Student: The target is a bacterial acetyltransferase, and the site mixes greasy side chains, exposed backbone and charged groups. How does a minibinder cover such a surface without leaving polar groups stripped of water and unpartnered?

The target sequence is: MQEIVALSRDHDRSRFDCGVPELNAFLKATARQHIEKGISRTFVLTDQERPAVISGYFTLTLCEVRVDHLPAEYAKKYPQHGLPAVRLAKLAVSKKHQGRGFGSLLLTEAIHRTVLIAEQAGLIGLFVDAKNKQAQSFYEYFGFIPLSNQTLQLFLPFATLEKLNKK

The starting binder is: MSEAEREFREAARAMKEAFKALNKLLLERKGRPYLKEEDEEEYMDTPELQDYHRAQKRLFDAADAVLKE

This is the structural model for those sequences.
């Protein structure tokens, strides 16, 4: 049975390998420090039978986005100040568990948490930087749209987030 | 209203205040009312960025508590 929980000291970060050195290193060396300092928040996918084993993770941070970086449809709705949003800063699945839909489980949880926070804090949506075209297609399936000035950066508006967070 | 829900509302209010304070500082120092990734190291020791990080942690903690209910 799979669970997504906050990263804690009980999780084995040292053995995690998603095939991307930067993402491996972040989990090993940086993620807990960021949680303690409040810079970002990391959540891990675990199996209840082996709760210390990390099958995947994602990292959220709050950020501000310039209105003129948004697609024109959304940009005209907001004042010309920086707007608070959530960034999906990291999303990684262990090599041993890739191809089993775990990326979708992680993204669904990230969306759920973003909706909760955005309703209370007035955030405009969820941002992500796709690492390649395949990742871009994955995010577009969930309703993310490319920003007009950067093809690998995508945005999921709050209204779309609410629809996806159905029960 | 549960204690977790009350804390979440307060954390959200504190986060909005922390955003305002940080943006004011950046407007004064950089001429723009938002943080760039390149500014993180430069402003790491300022009260405004530290308050922002504390408010962010508080908000995530509060969201976690609500989801566990």

Tutor: We can examine that through substitutions in the binder, comparing each mutant with the best design so far. Every structure and binding outcome here comes from computation, not experiment.

Student: What does D61Q do to the interaction with the target?

Tutor: It is predicted to loosen it. D61, on the binder's third helix, forms a salt bridge with target R41, whereas neutral glutamine only grazes that arginine. Binder N23 also loses its hydrogen bond to target E64, although binder K57 gains one to the backbone of target E36. The lost charge pair is the likely cost, and the starting design stays.

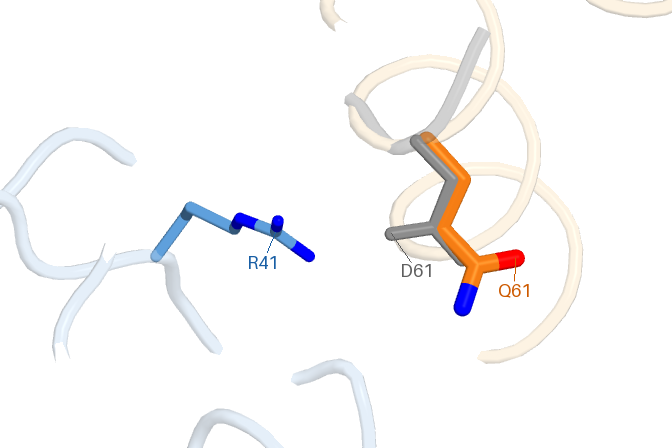
D61Q beside target R41, with the old side chain gray, the new one orange and target residues blue. In every panel, a dashed line is a polar contact in that particular model; the text counts only contacts that most of the models share.

Student: Is binding lower or higher after K57Y?

Tutor: Lower, in the prediction, so lysine stays. K57, also on the third helix, lies against target E36 and G38, near the like charge of R41. Tyrosine keeps the G38 contact and hydrogen-bonds to R41 through its backbone, but loses E36. Having a lysine beside that glutamate may outweigh the repulsion from the arginine.

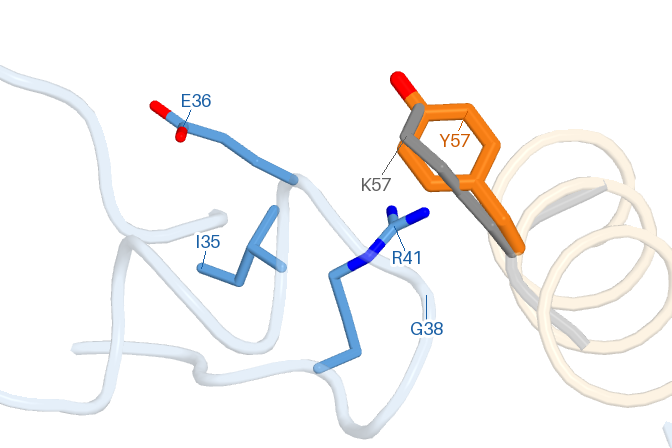
K57Y with target I35, E36, G38 and R41.

Student: Is F19P+H53F+K57V+L59F likely to gain or lose affinity?

Tutor: It is expected to lose a great deal, and is dropped. Beforehand, binder F19 touches target E64 and P84, while binder H53, K57 and L59 together cover target E36, G38, I39 and I117. The mutant cannot be placed reliably, so its contacts are unknown. Proline may disrupt the first helix, but no substitution can be singled out.

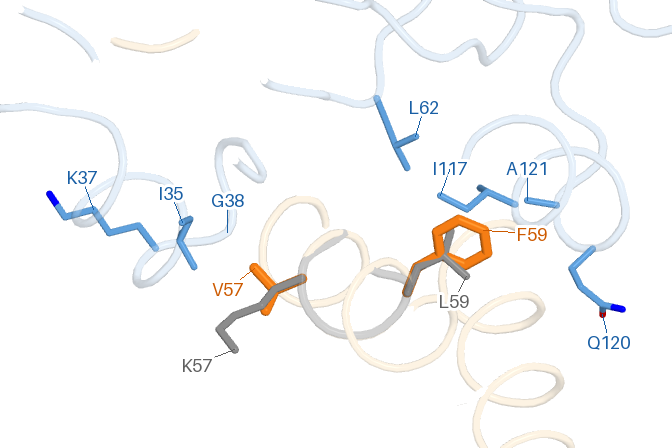
L59F and K57V laid onto the earlier design's pose, near target G38, L62 and I117.

Student: I'm deciding whether to order Y34V+H53V+L59H+L67A. Does it bind better or worse than the best design so far?

Tutor: Far worse, by prediction, with no dependable bound arrangement, so it is set aside. Binder Y34, in a loop, ordinarily hydrogen-bonds to target R66, which a valine side chain cannot do. The other substitutions shrink side chains facing target I39 and L116 and put a polar ring where leucine meets target I117. Any of these could contribute.

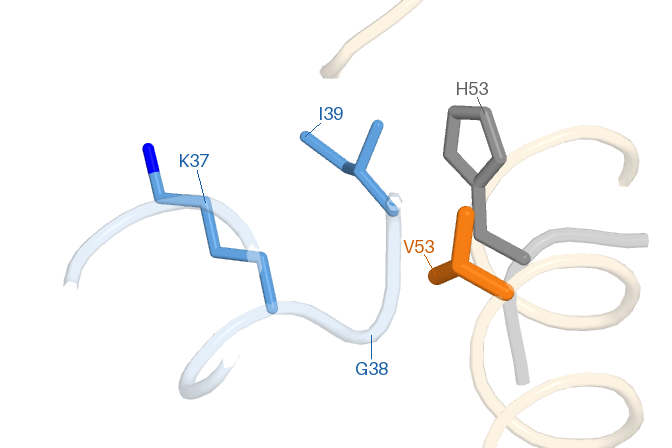
H53V with target K37, G38 and I39.

Student: Does binding rise after E40K?

Tutor: Yes, predicted binding rises. This reverses a charge on the binder's second helix, but neither side chain makes a lasting contact with the target in this comparison, so the contacts don't explain the gain. E40K is carried forward.

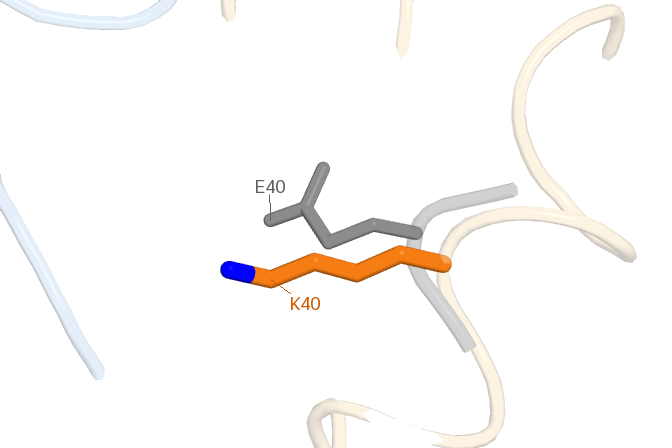
E40K, with no target residue close enough to be drawn.

Student: With that in place, what does K16E do to the interaction?

Tutor: It loosens the modelled interaction and is not kept. K16, on the binder's first helix, rests against target A121. Glutamate only brushes Q120 and A121, and binder A12 loses its own contact with A121. Lysine's longer hydrocarbon stem probably covers this small nonpolar spot better.

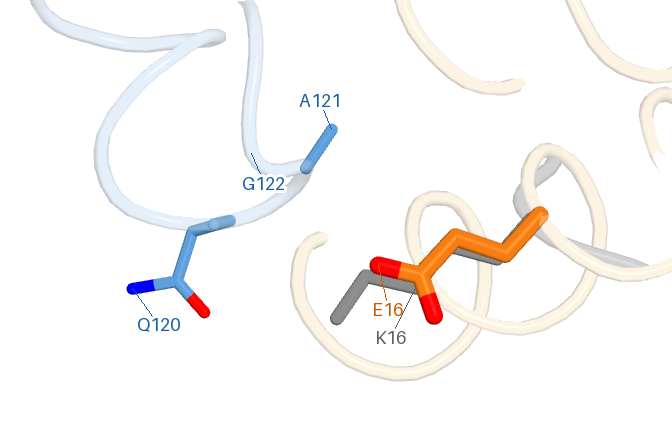
K16E with target Q120, A121 and G122.

Student: Is binding lower or higher with Q56R?

Tutor: Much lower, as computed. Q56, on the binder's third helix, hydrogen-bonds to target T61 and to the backbone of G38, I39 and L62. The arginine mutant has no trustworthy docked position. Glutamine's amide both donates and accepts hydrogen bonds, while arginine's larger, charged group only donates, so it probably cannot fit this network. Q56 stays.

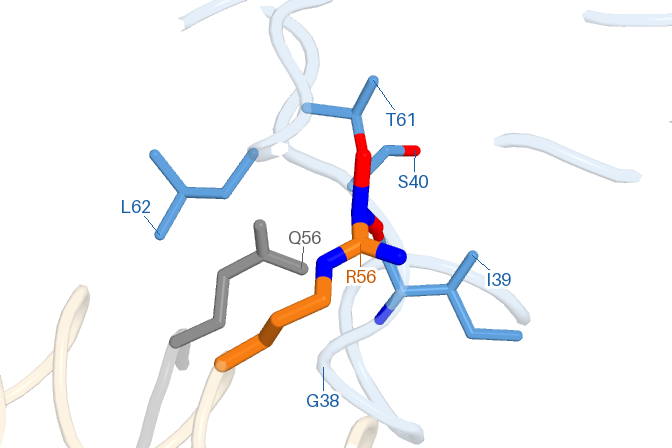
Q56R with target G38, I39, S40, T61 and L62.

Student: Would D64L gain or lose affinity?

Tutor: It is predicted to lose heavily and is discarded. D64, farther along the third helix, forms salt bridges with target R41 and R113. Leucine offers those arginines no counter-charge, which may be why no convincing complex emerges.

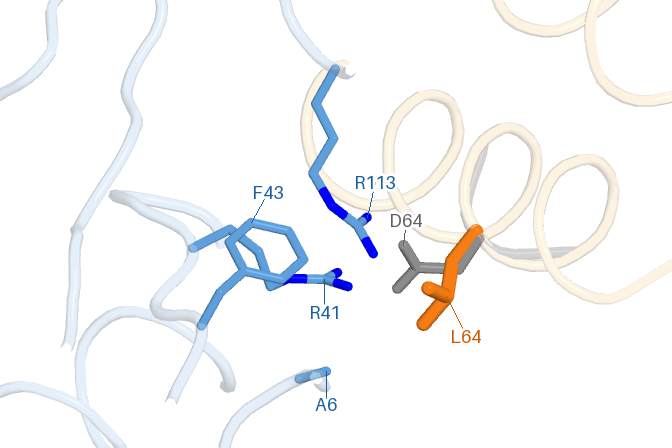
D64L laid onto the earlier design's pose, with target R41, F43 and R113.

Student: Suppose I order F8Y+L22F+N23S+H53N. Should I expect better or worse binding?

Tutor: Expect far worse; none of these is kept. On the first helix, Y8 retains phenylalanine's contacts with target L116 and Q120 and adds a hydrogen bond to the L116 backbone. Binder L22 and N23 both skim target E64 beforehand; afterwards F22 has no stable contact and S23 hydrogen-bonds to it. Binder N53 meets target G38 and I39 as histidine does. Elsewhere, binder A12 loses target A121 and binder A63 gains target L116. These modest shifts don't explain so large a drop.

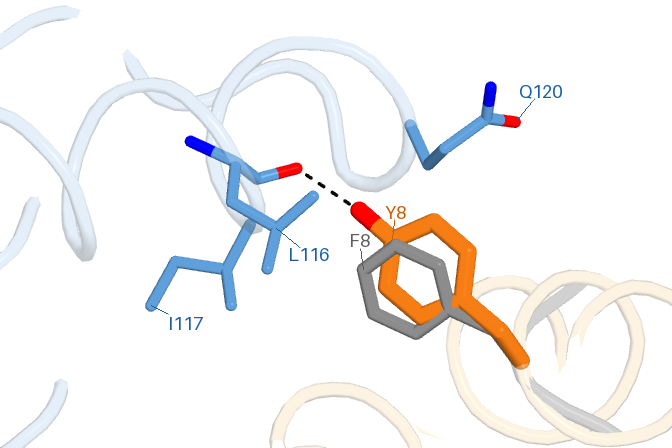
F8Y with target L116, I117 and Q120.

Student: Does binding rise after Y52V?

Tutor: No, it stays about flat in the prediction. Y52, on the third helix, hydrogen-bonds to the backbone of target L62, and valine makes no lasting contact. Binder F8 picks up target I117, while binder F19 and Y34 lose touch with target P84 and E64, respectively. That hydrogen bond appears dispensable, but with no gain, tyrosine stays.

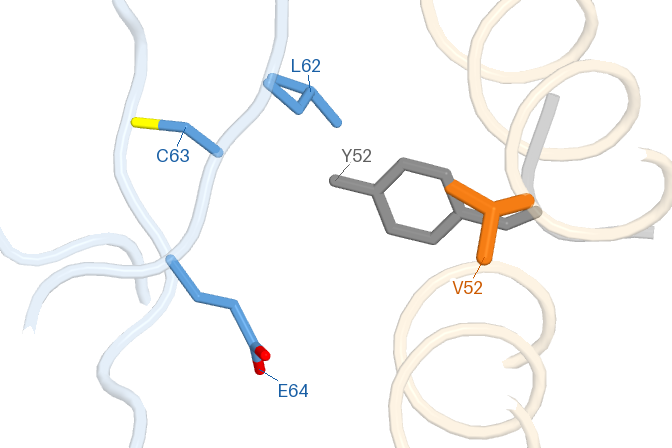
Y52V with target L62, C63 and E64.

Student: What does D64N do to the interaction?

Tutor: It is predicted to loosen it greatly, leaving no reliable binding position, and is rejected. Asparagine is about the size of aspartate but cannot form its salt bridges with target R41 and R113. Together with D64L, this suggests that the position needs negative charge, and that polarity alone is insufficient.

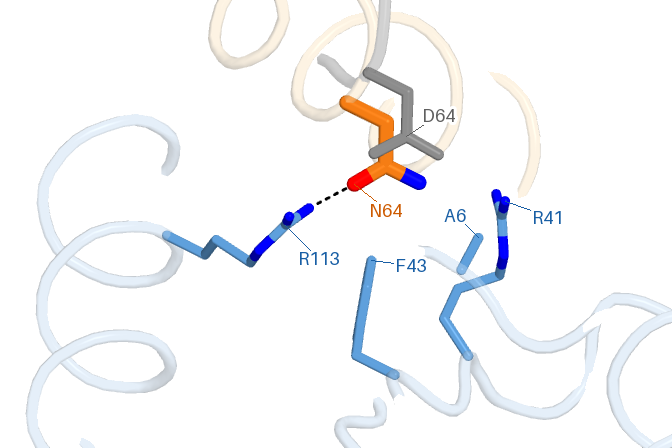
D64N with target R41, F43 and R113.

Student: Is binding lower or higher after D61M?

Tutor: Far lower, by computation, so D61 stays. Methionine removes the charge that pairs with target R41, and the binder's placement becomes uncertain. Glutamine costs less at this position, perhaps because it remains polar, though that mutant also lacks E40K.

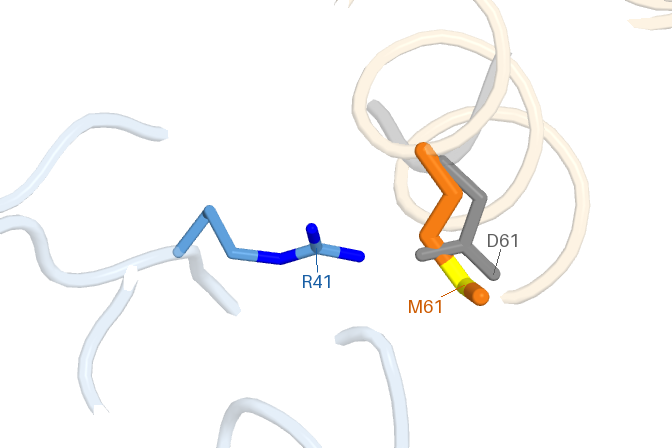
D61M laid onto the earlier design's pose, beside target R41.

Student: Is L59G likely to gain or lose affinity?

Tutor: A large loss is predicted, so leucine is retained. Binder L59 makes a hydrophobic contact with target I117, and the glycine mutant yields no credible bound structure. Glycine both removes the side chain and tends to destabilize helices, so either lost packing or a less stable third helix could be responsible.

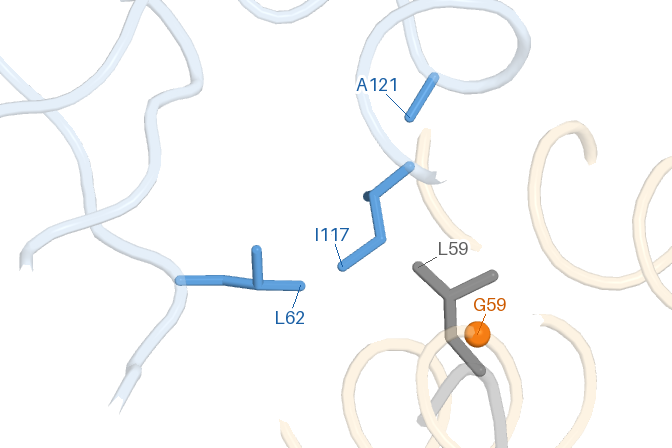
L59G with target L62, I117 and A121.

Student: If I order N23Y, will it bind better or worse than the best design so far?

Tutor: Neither; predicted binding is about the same, and it is not adopted. Binder N23 lightly touches target E64, while tyrosine grazes target G82, which binder P33 now also contacts. Trading one marginal contact for another seems to matter little.

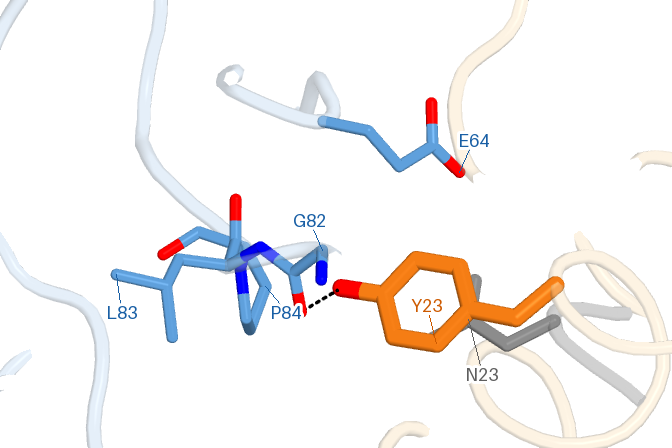
N23Y with target E64, G82, L83 and P84.

Student: Does binding rise after K16L+P33F+H53V+L67A?

Tutor: No, computed binding falls sharply, and the set is dropped. Beforehand, binder K16 meets target A121, loop residue P33 meets target H81, H53 meets target G38 and I39, and L67 meets target R113 and L116. The mutant's position is too uncertain to read new contacts. H53V and L67A also appear in an earlier large loss, which makes them suspects, but neither is tested alone.

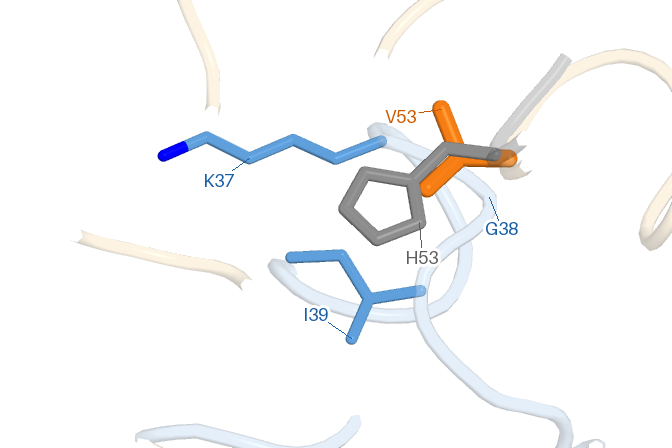
H53V beside target K37, G38 and I39.

Student: What does F8L+K36E+D51N+D64E do to the interaction?

Tutor: It tightens the predicted interaction, and all four are carried forward with E40K. Binder L8 keeps phenylalanine's contacts with target L116 and Q120. Binder loop position 36 goes from no stable contact to brushing target R66, and position 51 has none either way. Binder E64 keeps the salt bridge to target R113, gives up the one to R41, and lies against F43. Binder A63 and V66 also gain contact with target L116. This fits a need for negative charge at binder position 64, but no single substitution can take the credit.

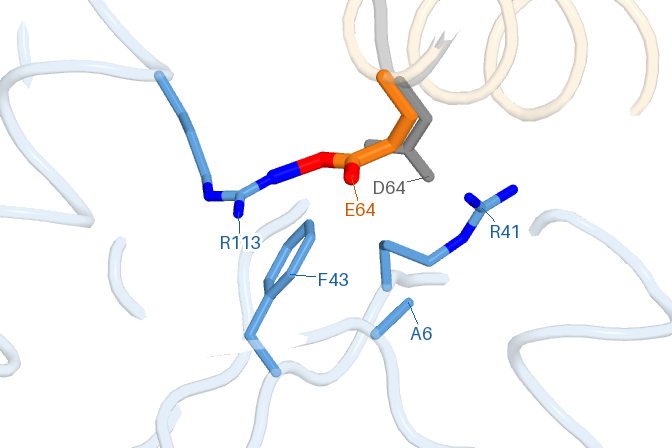
D64E with target R41, F43 and R113.

Student: Is binding lower or higher after M44E?

Tutor: Higher, as modelled, and it is kept. Neither methionine nor glutamate in this binder loop makes steady contact with the target. Elsewhere, binder L35 now touches target E64, and binder K40 hydrogen-bonds to the backbone of target L62. The effect may be indirect, through a repositioning of this part of the binder.

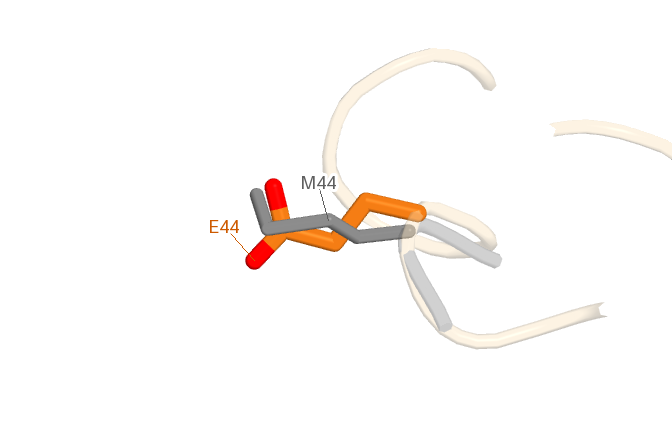
M44E, with no target residue near enough to be drawn.

Student: Which design comes out best overall?

Tutor: The one carrying F8L+K36E+E40K+M44E+D51N+D64E. It is predicted to bind far better than the start, with a confidently modelled interface.

Its sequence is: MSEAERELREAARAMKEAFKALNKLLLERKGRPYLEEEDKEEYEDTPELQNYHRAQKRLFDAAEAVLKE

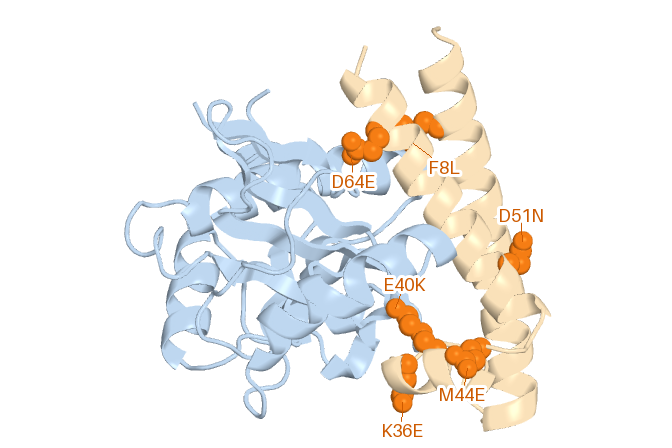
The whole final complex, with the target pale blue, the binder pale orange and side chains that differ from the start as orange spheres.

Student: So what does this target want from a binder?

Tutor: The predictions favor a third helix that matches each kind of chemistry on the site. That means glutamine at binder position 56 for the target's exposed backbone, leucine at 59 against target I117, and acidic side chains at 61 and 64 facing target R41 and R113. Binder F60 and L67 extend the hydrophobic contact, as do L8, M15 and F19 on the first helix, though none is tested alone.

They also favor keeping the binder's lysines at 16 and 57, and placing lysine at 40 and glutamate at 44, where the reasons are less clear. Positions 23 and 52 tolerate N23Y and Y52V. The substitutions to avoid most, on these predictions, are arginine at 56, glycine at 59, and neutral replacements for the acids at 61 and 64.